Designing a minibinder against glutamyl-tRNA amidotransferase

A methionine lies exposed on one of the target's helices, its flexible, greasy side chain surrounded largely by polar and charged neighbours. It marks our site on a glutamyl-tRNA amidotransferase from Acidobacteriota, possibly a single domain of that protein. The binder is a helical miniprotein of 86 residues.

Target sequence: MVLAGRCAPIIGRMDTMTPQQRIEADVKAAMKAGKKEDLSTLRMLLTEIKNERIRRQAEVDEDAFVSLVRKAIKQREEAAAQFHKGGRAELAAKEESEKAFLATYLPAQVDEAQIRAAIAEVVAARGLSGPAAIGPIMKEMLARFGSAADGATINRLAREALTAR

Starting binder: DDDDDFTDDDFEAYVRLIANAPRSQVFYLFLRALAELRDAGGGARAYRRVLGLARRASRRIDPEEFREFIEEFKRVYREALARRRR

Backbone model:
Amino acid sequence: MVLAGRCAPIIGRMDTMTPQQRIEADVKAAMKAGKKEDLSTLRMLLTEIKNERIRRQAEVDEDAFVSLVRKAIKQREEAAAQFHKGGRAELAAKEESEKAFLATYLPAQVDEAQIRAAIAEVVAARGLSGPAAIGPIMKEMLARFGSAADGATINRLAREALTAR
Amino acid sequence: DDDDDFTDDDFEAYVRLIANAPRSQVFYLFLRALAELRDAGGGARAYRRVLGLARRASRRIDPEEFREFIEEFKRVYREALARRRR
């Protein structure tokens, strides 16, 4: 261990900013750099973080932050589709650009093959079948993978596993 | 400046999008419209139109989400007024 002779616990030593504090810092940096599109995206994300903090009556932790970022990405995917249908391709492009920017805040993800294998393991071990199995599978996969796996991805893969023979 | 352009046409685009949006998107579209207005530096009239749209469409969103929008609207509008008066 290379702690340079300092007395520090390995796990609890890192003073990392909360997600809200990091986004607040990024807002300030975007303002100073004149990055108006990034600033707009970050301000909306900060609003969602503040609302979530109030709702939970606690700081937004890393898992909750990743969930908020994924929600923000999904909202923009759906809005882009709607703007395209409405003939507003320029607004759709803005949504896609913001989606790509938000994706830089996501951690590295567990790949789909790993999720499929875990689902198959639980299905076999517990003898799960039919649509009623979705809930138990979702609960187990979210417990195993946390923020490294997207709930919508798990749901899709679980449904695929349950319809395959 | 006058290039900051949350125009009447932009407002009408949001009216149409919100009217046709799935319920899951309505709250997001209100927040989007407010953000665009803040970024464009719009005046009191534009803010009143966005607020009016939200009030007319409020039955389509969760009451908690509507309350959150109203609080955000107040904060954004207060900041906009402060910038103009300073």

Nothing here is measured: the structures are computed, and each change in binding reflects how a structure prediction model judges the variant's interface.

At the start, the binder's second helix lays Tyr28, Arg32 and Ala35 against that methionine, the target's Met44. Its first helix covers the target's Phe83 and Arg88, and its fourth reaches the target's Thr47, Asn51 and Arg55. All mutations are in the binder, and each design is compared with its parent, the best design so far.

Design 1. Leucine 17, leucine 31 and arginine 32 all change to glutamine, and the design is predicted to bind far more weakly. In the parent, Leu17 on the first helix rests on the target's Gln82 and Phe83. On the second helix, Leu31 grazes the target's Met44, while Arg32 lies against it and forms salt bridges to the target's Glu95 and Glu98. The variant has no reliable placement, so we cannot read new contacts or single out a cause.

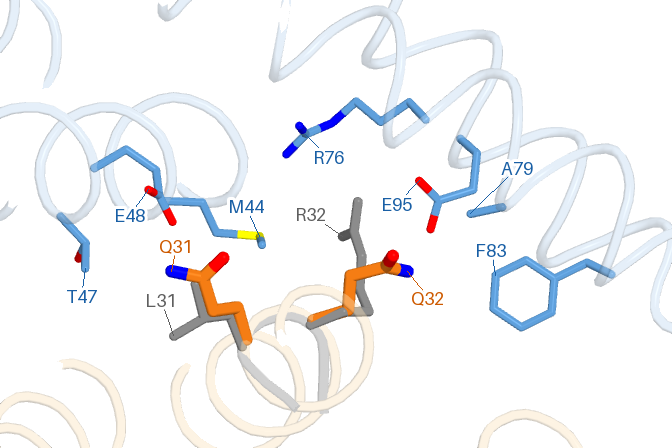
Arginine 32 and leucine 31 to glutamine, laid onto the parent's pose near Met44, Glu48 and Glu95, with old side chains gray, new ones orange and target residues blue. These views use one predicted model apiece and draw its polar contacts as dashes; only those that persist from model to model count as bonds in the text.

Design 2. Aspartate 4 to asparagine, with arginine 75 to lysine, comes out ahead in the prediction. Position 4 is in the opening loop and position 75 on the fourth helix. One mutation removes a negative charge and the other keeps a positive one, but neither residue holds a steady contact before or after, so the interface offers no explanation. This design becomes the parent.

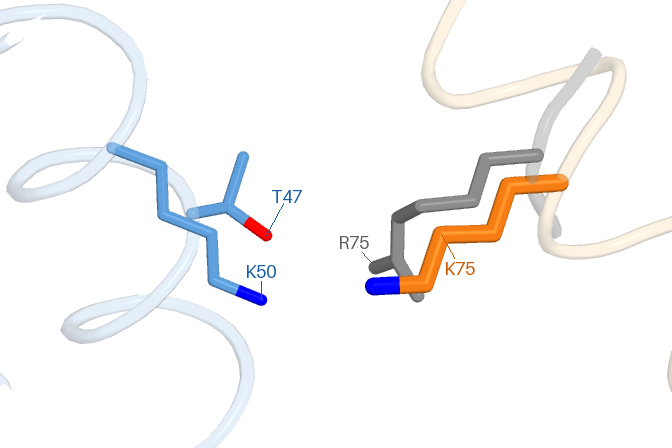
Arginine 75 to lysine, with the target's Thr47 and Lys50.

Design 3. With leucine 17 to alanine, the binder is predicted to bind more tightly. Leucine presses on the target's Gln82 and Phe83, whereas alanine only brushes them. More hydrophobic bulk is not always useful: a small side chain that favors helix may let the first helix settle more comfortably here. Ala17 is carried forward.

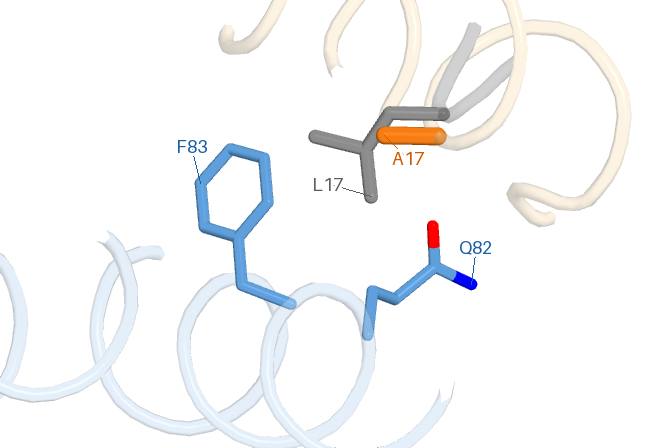
Leucine 17 to alanine, beside the target's Gln82 and Phe83.

Design 4. Arginine 38 to glutamine falls far behind in the prediction. On the second helix, Arg38 lies against the target's Arg43 despite their like charges. Glutamine finds no steady partner, and the binder's Asp39 loses its hydrogen bond to the target's Ser40, although Ala17 gains contact with the target's Phe83. Arginines can stack their flat ends, so the packing may be worth more than the repulsion costs. Arg38 stays.

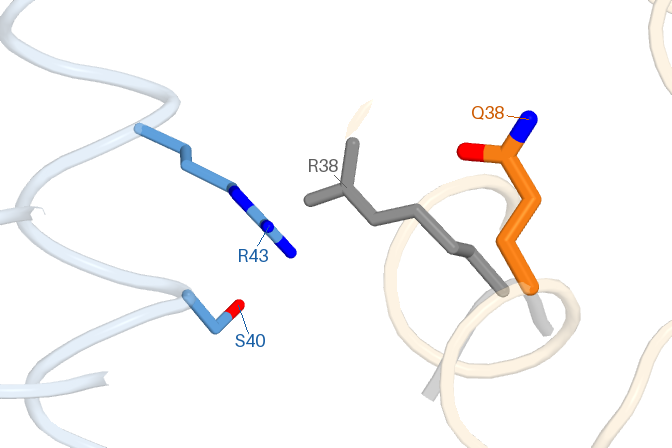
Arginine 38 to glutamine, near the target's Ser40 and Arg43.

Design 5. Tyrosine 14 to valine, tyrosine 28 to phenylalanine and leucine 29 to valine together give much weaker predicted binding. In the parent, Tyr14 meets the target's Phe83, Tyr28 sits among the target's Met44, Gln75 and Arg76 and hydrogen bonds to its Glu95, and Leu29 skims its Ala79 and Gln82. The model cannot place the variant with confidence. A lost ring, a lost hydroxyl and two valines, which suit helices poorly, could each contribute. The parent stands.

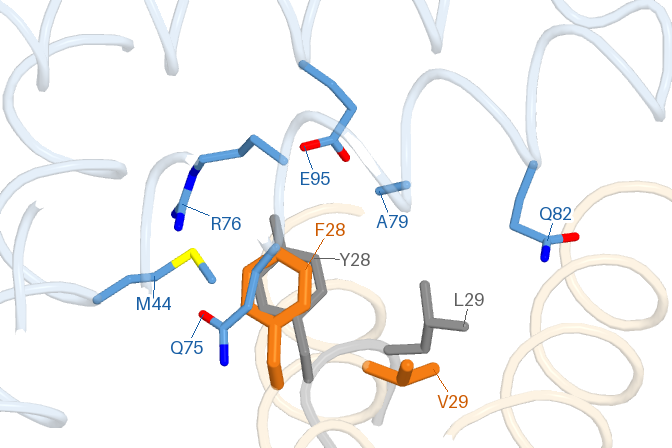
Tyrosine 28 to phenylalanine and leucine 29 to valine, with target residues including Met44, Ala79 and Glu95.

Design 6. Leucine 29 to alanine, alone, is predicted to bind far more weakly. Its light touch on the target's Ala79 and Gln82 disappears, and the binder's Arg32 stops packing against the target's Glu95, while the binder's Glu65 gains a salt bridge to the target's Arg55. These shifts seem small for such a loss. Perhaps leucine supports the second helix within the binder's own fold. It is retained.

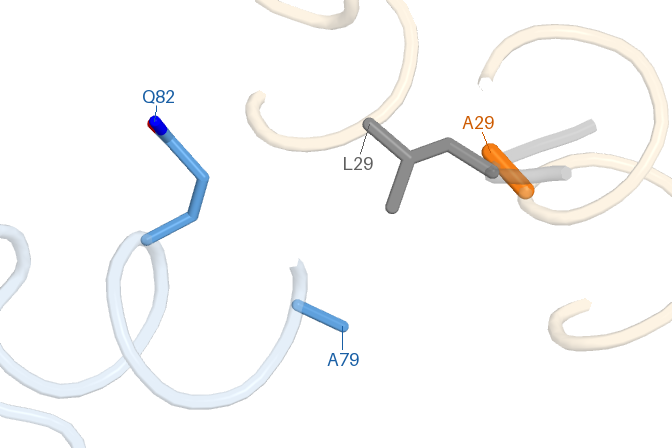
Leucine 29 to alanine, opposite the target's Ala79 and Gln82.

Design 7. Aspartate 10 to methionine and glutamate 36 to tryptophan leave predicted binding about the same. On the first helix, position 10 trades a salt bridge with the target's Arg88 for hydrophobic contact with its Leu91, and the binder's Asp9 takes over the bridge. On the second, position 36 gives up a salt bridge to the target's Lys94, and tryptophan finds no lasting partner. Gains and losses may cancel, or both mutations may matter little. Neither is kept.

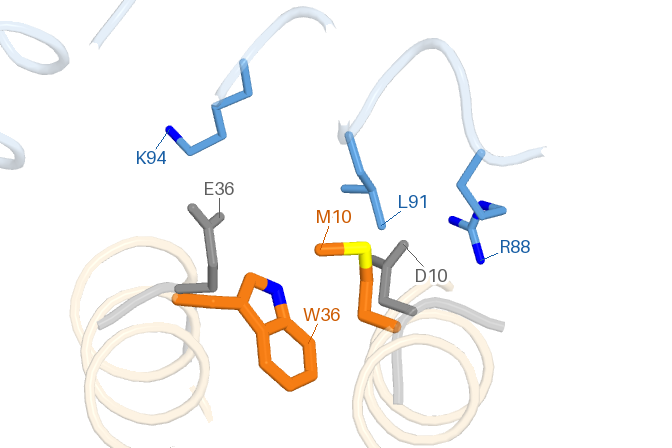
Aspartate 10 to methionine and glutamate 36 to tryptophan, with the target's Arg88, Leu91 and Lys94.

Design 8. Aspartate 9 to glutamate, aspartate 10 to leucine and glutamine 25 to asparagine put the design ahead in the prediction. Position 9 loses a backbone hydrogen bond to the target's Arg88. Leu10 gives up the salt bridge to that arginine, but covers the target's Leu91 and removes a negative charge near its Glu90. On the second helix, the shorter Asn25 keeps a hydrogen bond to the backbone of the target's Gln75, adds one to that of Ala79, and rests against Glu78. The binder's Ala17 and Tyr28 also pack more extensively. A closer fit is plausible, though no single mutation can take the credit. All three enter the new parent.

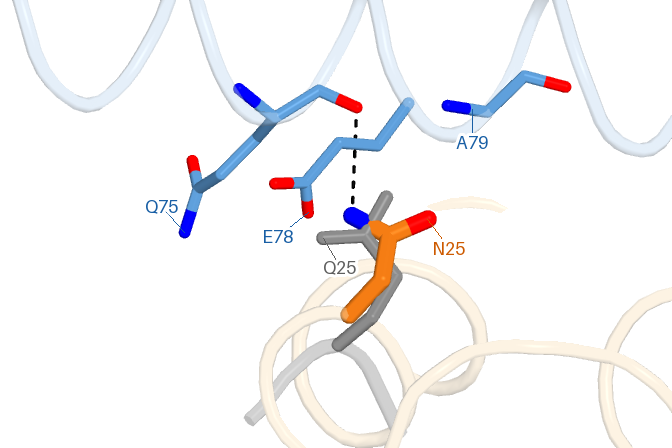
Glutamine 25 to asparagine, beside the target's Gln75, Glu78 and Ala79.

Design 9. Leucine 31 to phenylalanine, aspartate 39 to tyrosine and glutamate 68 to glutamine are together predicted to weaken binding. Phe31 makes only glancing contact with the target's Met44. Tyr39 exchanges a hydrogen bond to the target's Ser40 for packing on its Lys36 and Glu37. On the fourth helix, neutral Gln68 loses the salt bridge to the target's Arg55 and most of the contact with its Asn51. The lost polar pairings are reasonable suspects, but are not tested separately. The parent is unchanged.

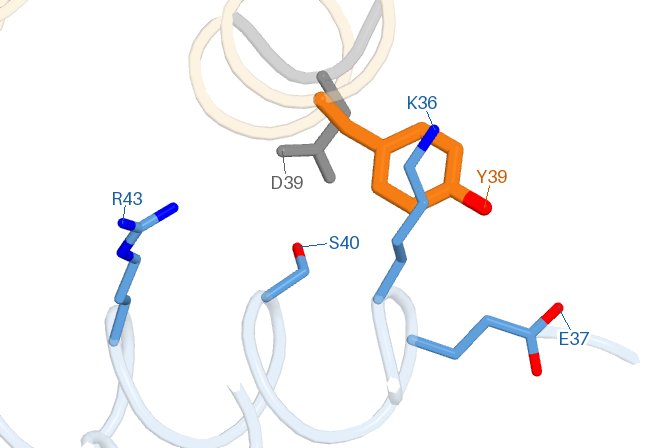
Aspartate 39 to tyrosine, with the target's Lys36, Glu37, Ser40 and Arg43.

Design 10. Arginine 32 to alanine, alanine 46 to serine and phenylalanine 73 to tyrosine come out far behind in the prediction. The binder docks differently: position 32 leaves the target's Met44 and Glu98 and lands by its Gly135 and Met138. Positions 46 and 73, on the third and fourth helices, have no steady target contact in either form. Suspicion falls on the arginine, though this design cannot isolate it. All three are dropped.

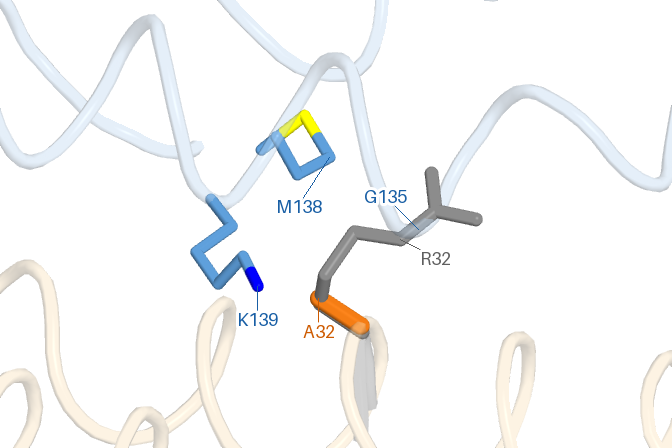
Arginine 32 to alanine, with the parent laid onto the variant's pose, near the target's Gly135, Met138 and Lys139.

Design 11. Leucine 31 to tyrosine is predicted to bind more weakly. Leucine lightly touches the target's Met44 and Glu48, and tyrosine just as lightly touches its Met44, Thr47 and Asn51. The ring reaches farther without gaining firm packing, which suggests that it fits this space less well. Leu31 remains.

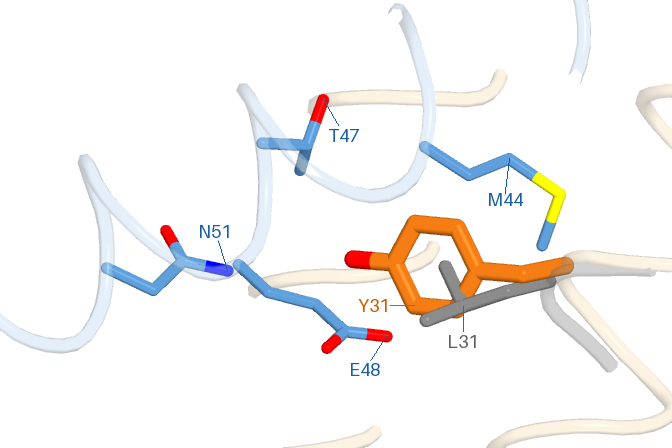
Leucine 31 to tyrosine, among the target's Met44, Thr47, Glu48 and Asn51.

Design 12. Glutamate 64 to glutamine comes out level with the parent in the prediction. This fourth-helix position goes from no steady contact to a faint one with the target's Arg55. Elsewhere, the binder's Arg32 and Glu36 gain some packing while its Arg38 loses some. The charge at position 64 appears to matter little, and the mutation is not adopted.

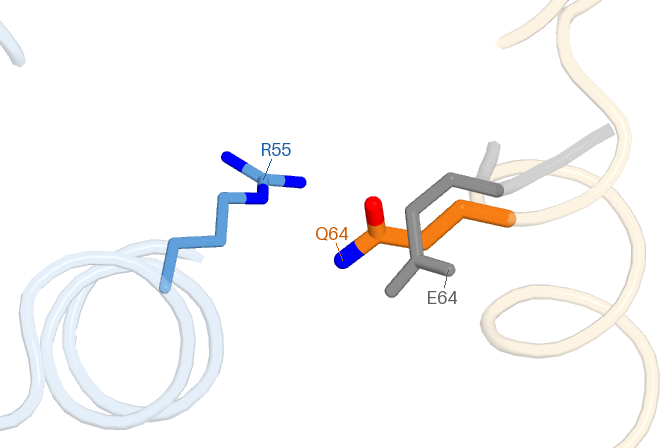
Glutamate 64 to glutamine, near the target's Arg55.

Design 13. Arginine 32 to alanine, by itself, gives far weaker predicted binding. The binder again shifts, bringing Ala32 against the target's Gly135, so this mutation is enough to produce a loss like that of design 10. Arginine offers a long hydrocarbon stem to the target's Met44 and a charged tip to its Glu98, and alanine can replace neither. Those contacts apparently outweigh repulsion from the target's nearby Arg76 and Lys94. Arg32 stays.

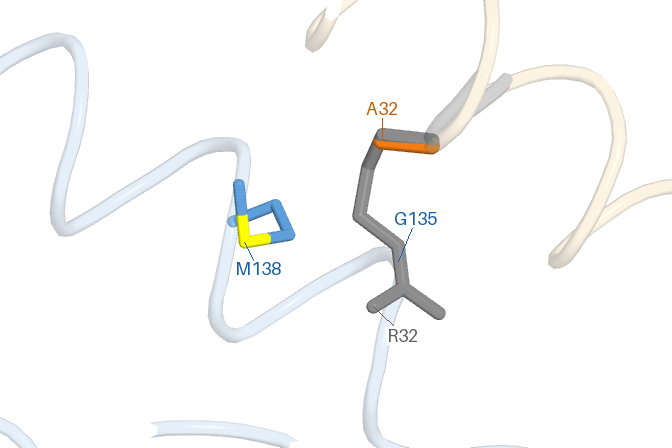
Arginine 32 to alanine, with the parent laid onto the variant's pose, beside the target's Gly135 and Met138.

Design 14. Alanine 19 to glycine, paired with leucine 31 to tyrosine, comes out behind in the prediction. Position 19, on the first helix, has no steady contact either way. Tyr31 now packs against the target's Thr47 and hydrogen bonds to its Asn51, but the binder's Asn25 loses its bond to the backbone of the target's Ala79. The ring may gain its contacts by nudging the second helix out of position. Neither mutation is kept.

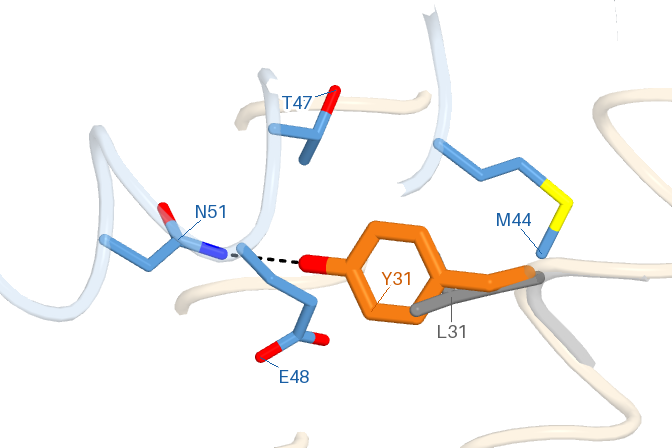
Leucine 31 to tyrosine, shown with the target's Met44, Thr47, Glu48 and Asn51.

Design 15. Threonine 7 to proline, with leucine 31 to tyrosine, is predicted to bind more weakly. Position 7, in the opening loop, stays clear of steady contact. Tyr31 again engages the target's Thr47 and Asn51, and Asn25 again loses the target's Ala79. Since design 11 falls behind with tyrosine alone, it is the likely cause here too. The parent stands.

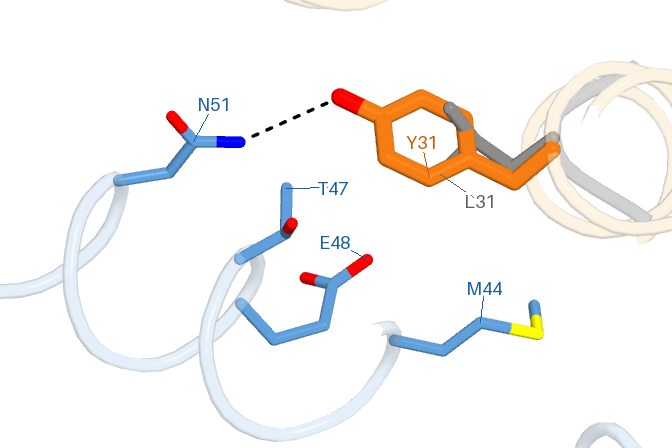
Leucine 31 to tyrosine, facing the target's Met44, Thr47, Glu48 and Asn51.

Design 16. Lysine 74 to arginine and arginine 86 to glutamine make no appreciable difference to predicted binding. Neither position, one on the fourth helix and one at the chain's end, contacts the target steadily before or after. The binder's Asn25 gains a hydrogen bond to the target's Glu78, without evident benefit. These mutations are left out.

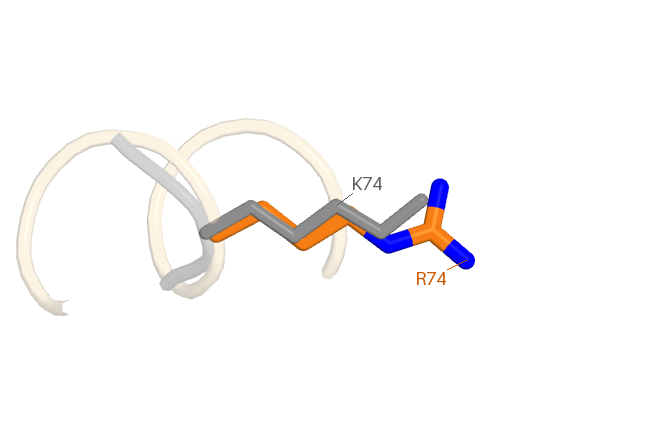
Lysine 74 to arginine, with no target residue close enough to draw.

The best overall is design 8, which has a confidently modelled interface and is predicted to bind far more tightly than the starting binder. It carries Asn4, Glu9, Leu10, Ala17, Asn25 and Lys75.

Final binder: DDDNDFTDELFEAYVRAIANAPRSNVFYLFLRALAELRDAGGGARAYRRVLGLARRASRRIDPEEFREFIEEFKKVYREALARRRR

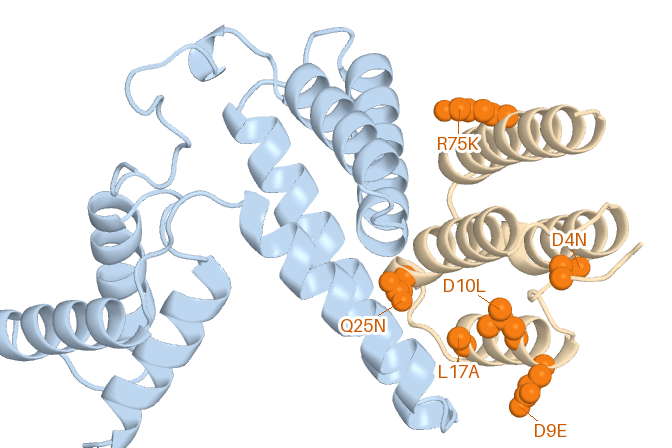
The final complex, with the target pale blue, the binder pale orange and side chains that differ from the start as orange spheres.

What does this target want? The predictions favor a second helix laid across the target's Met44, with arginine at binder position 32 reaching the target's Glu98 and arginine at 38 against its Arg43. Leucine is preferred over alanine at 29 and over tyrosine at 31, although both leucines touch the target only lightly. Facing the target's Phe83, a small side chain at 17 does better than leucine.

Other features have support only from grouped mutations: tyrosines at binder positions 14 and 28, leucine at 10 against the target's Leu91, asparagine at 25 bonding to the target's backbone, and acidic residues at 39 and 68 for the target's Ser40 and Arg55. The predictions argue against shortening either key arginine, trimming Leu29 or placing an aromatic ring at 31. They also caution against removing a side chain merely because a like charge lies nearby.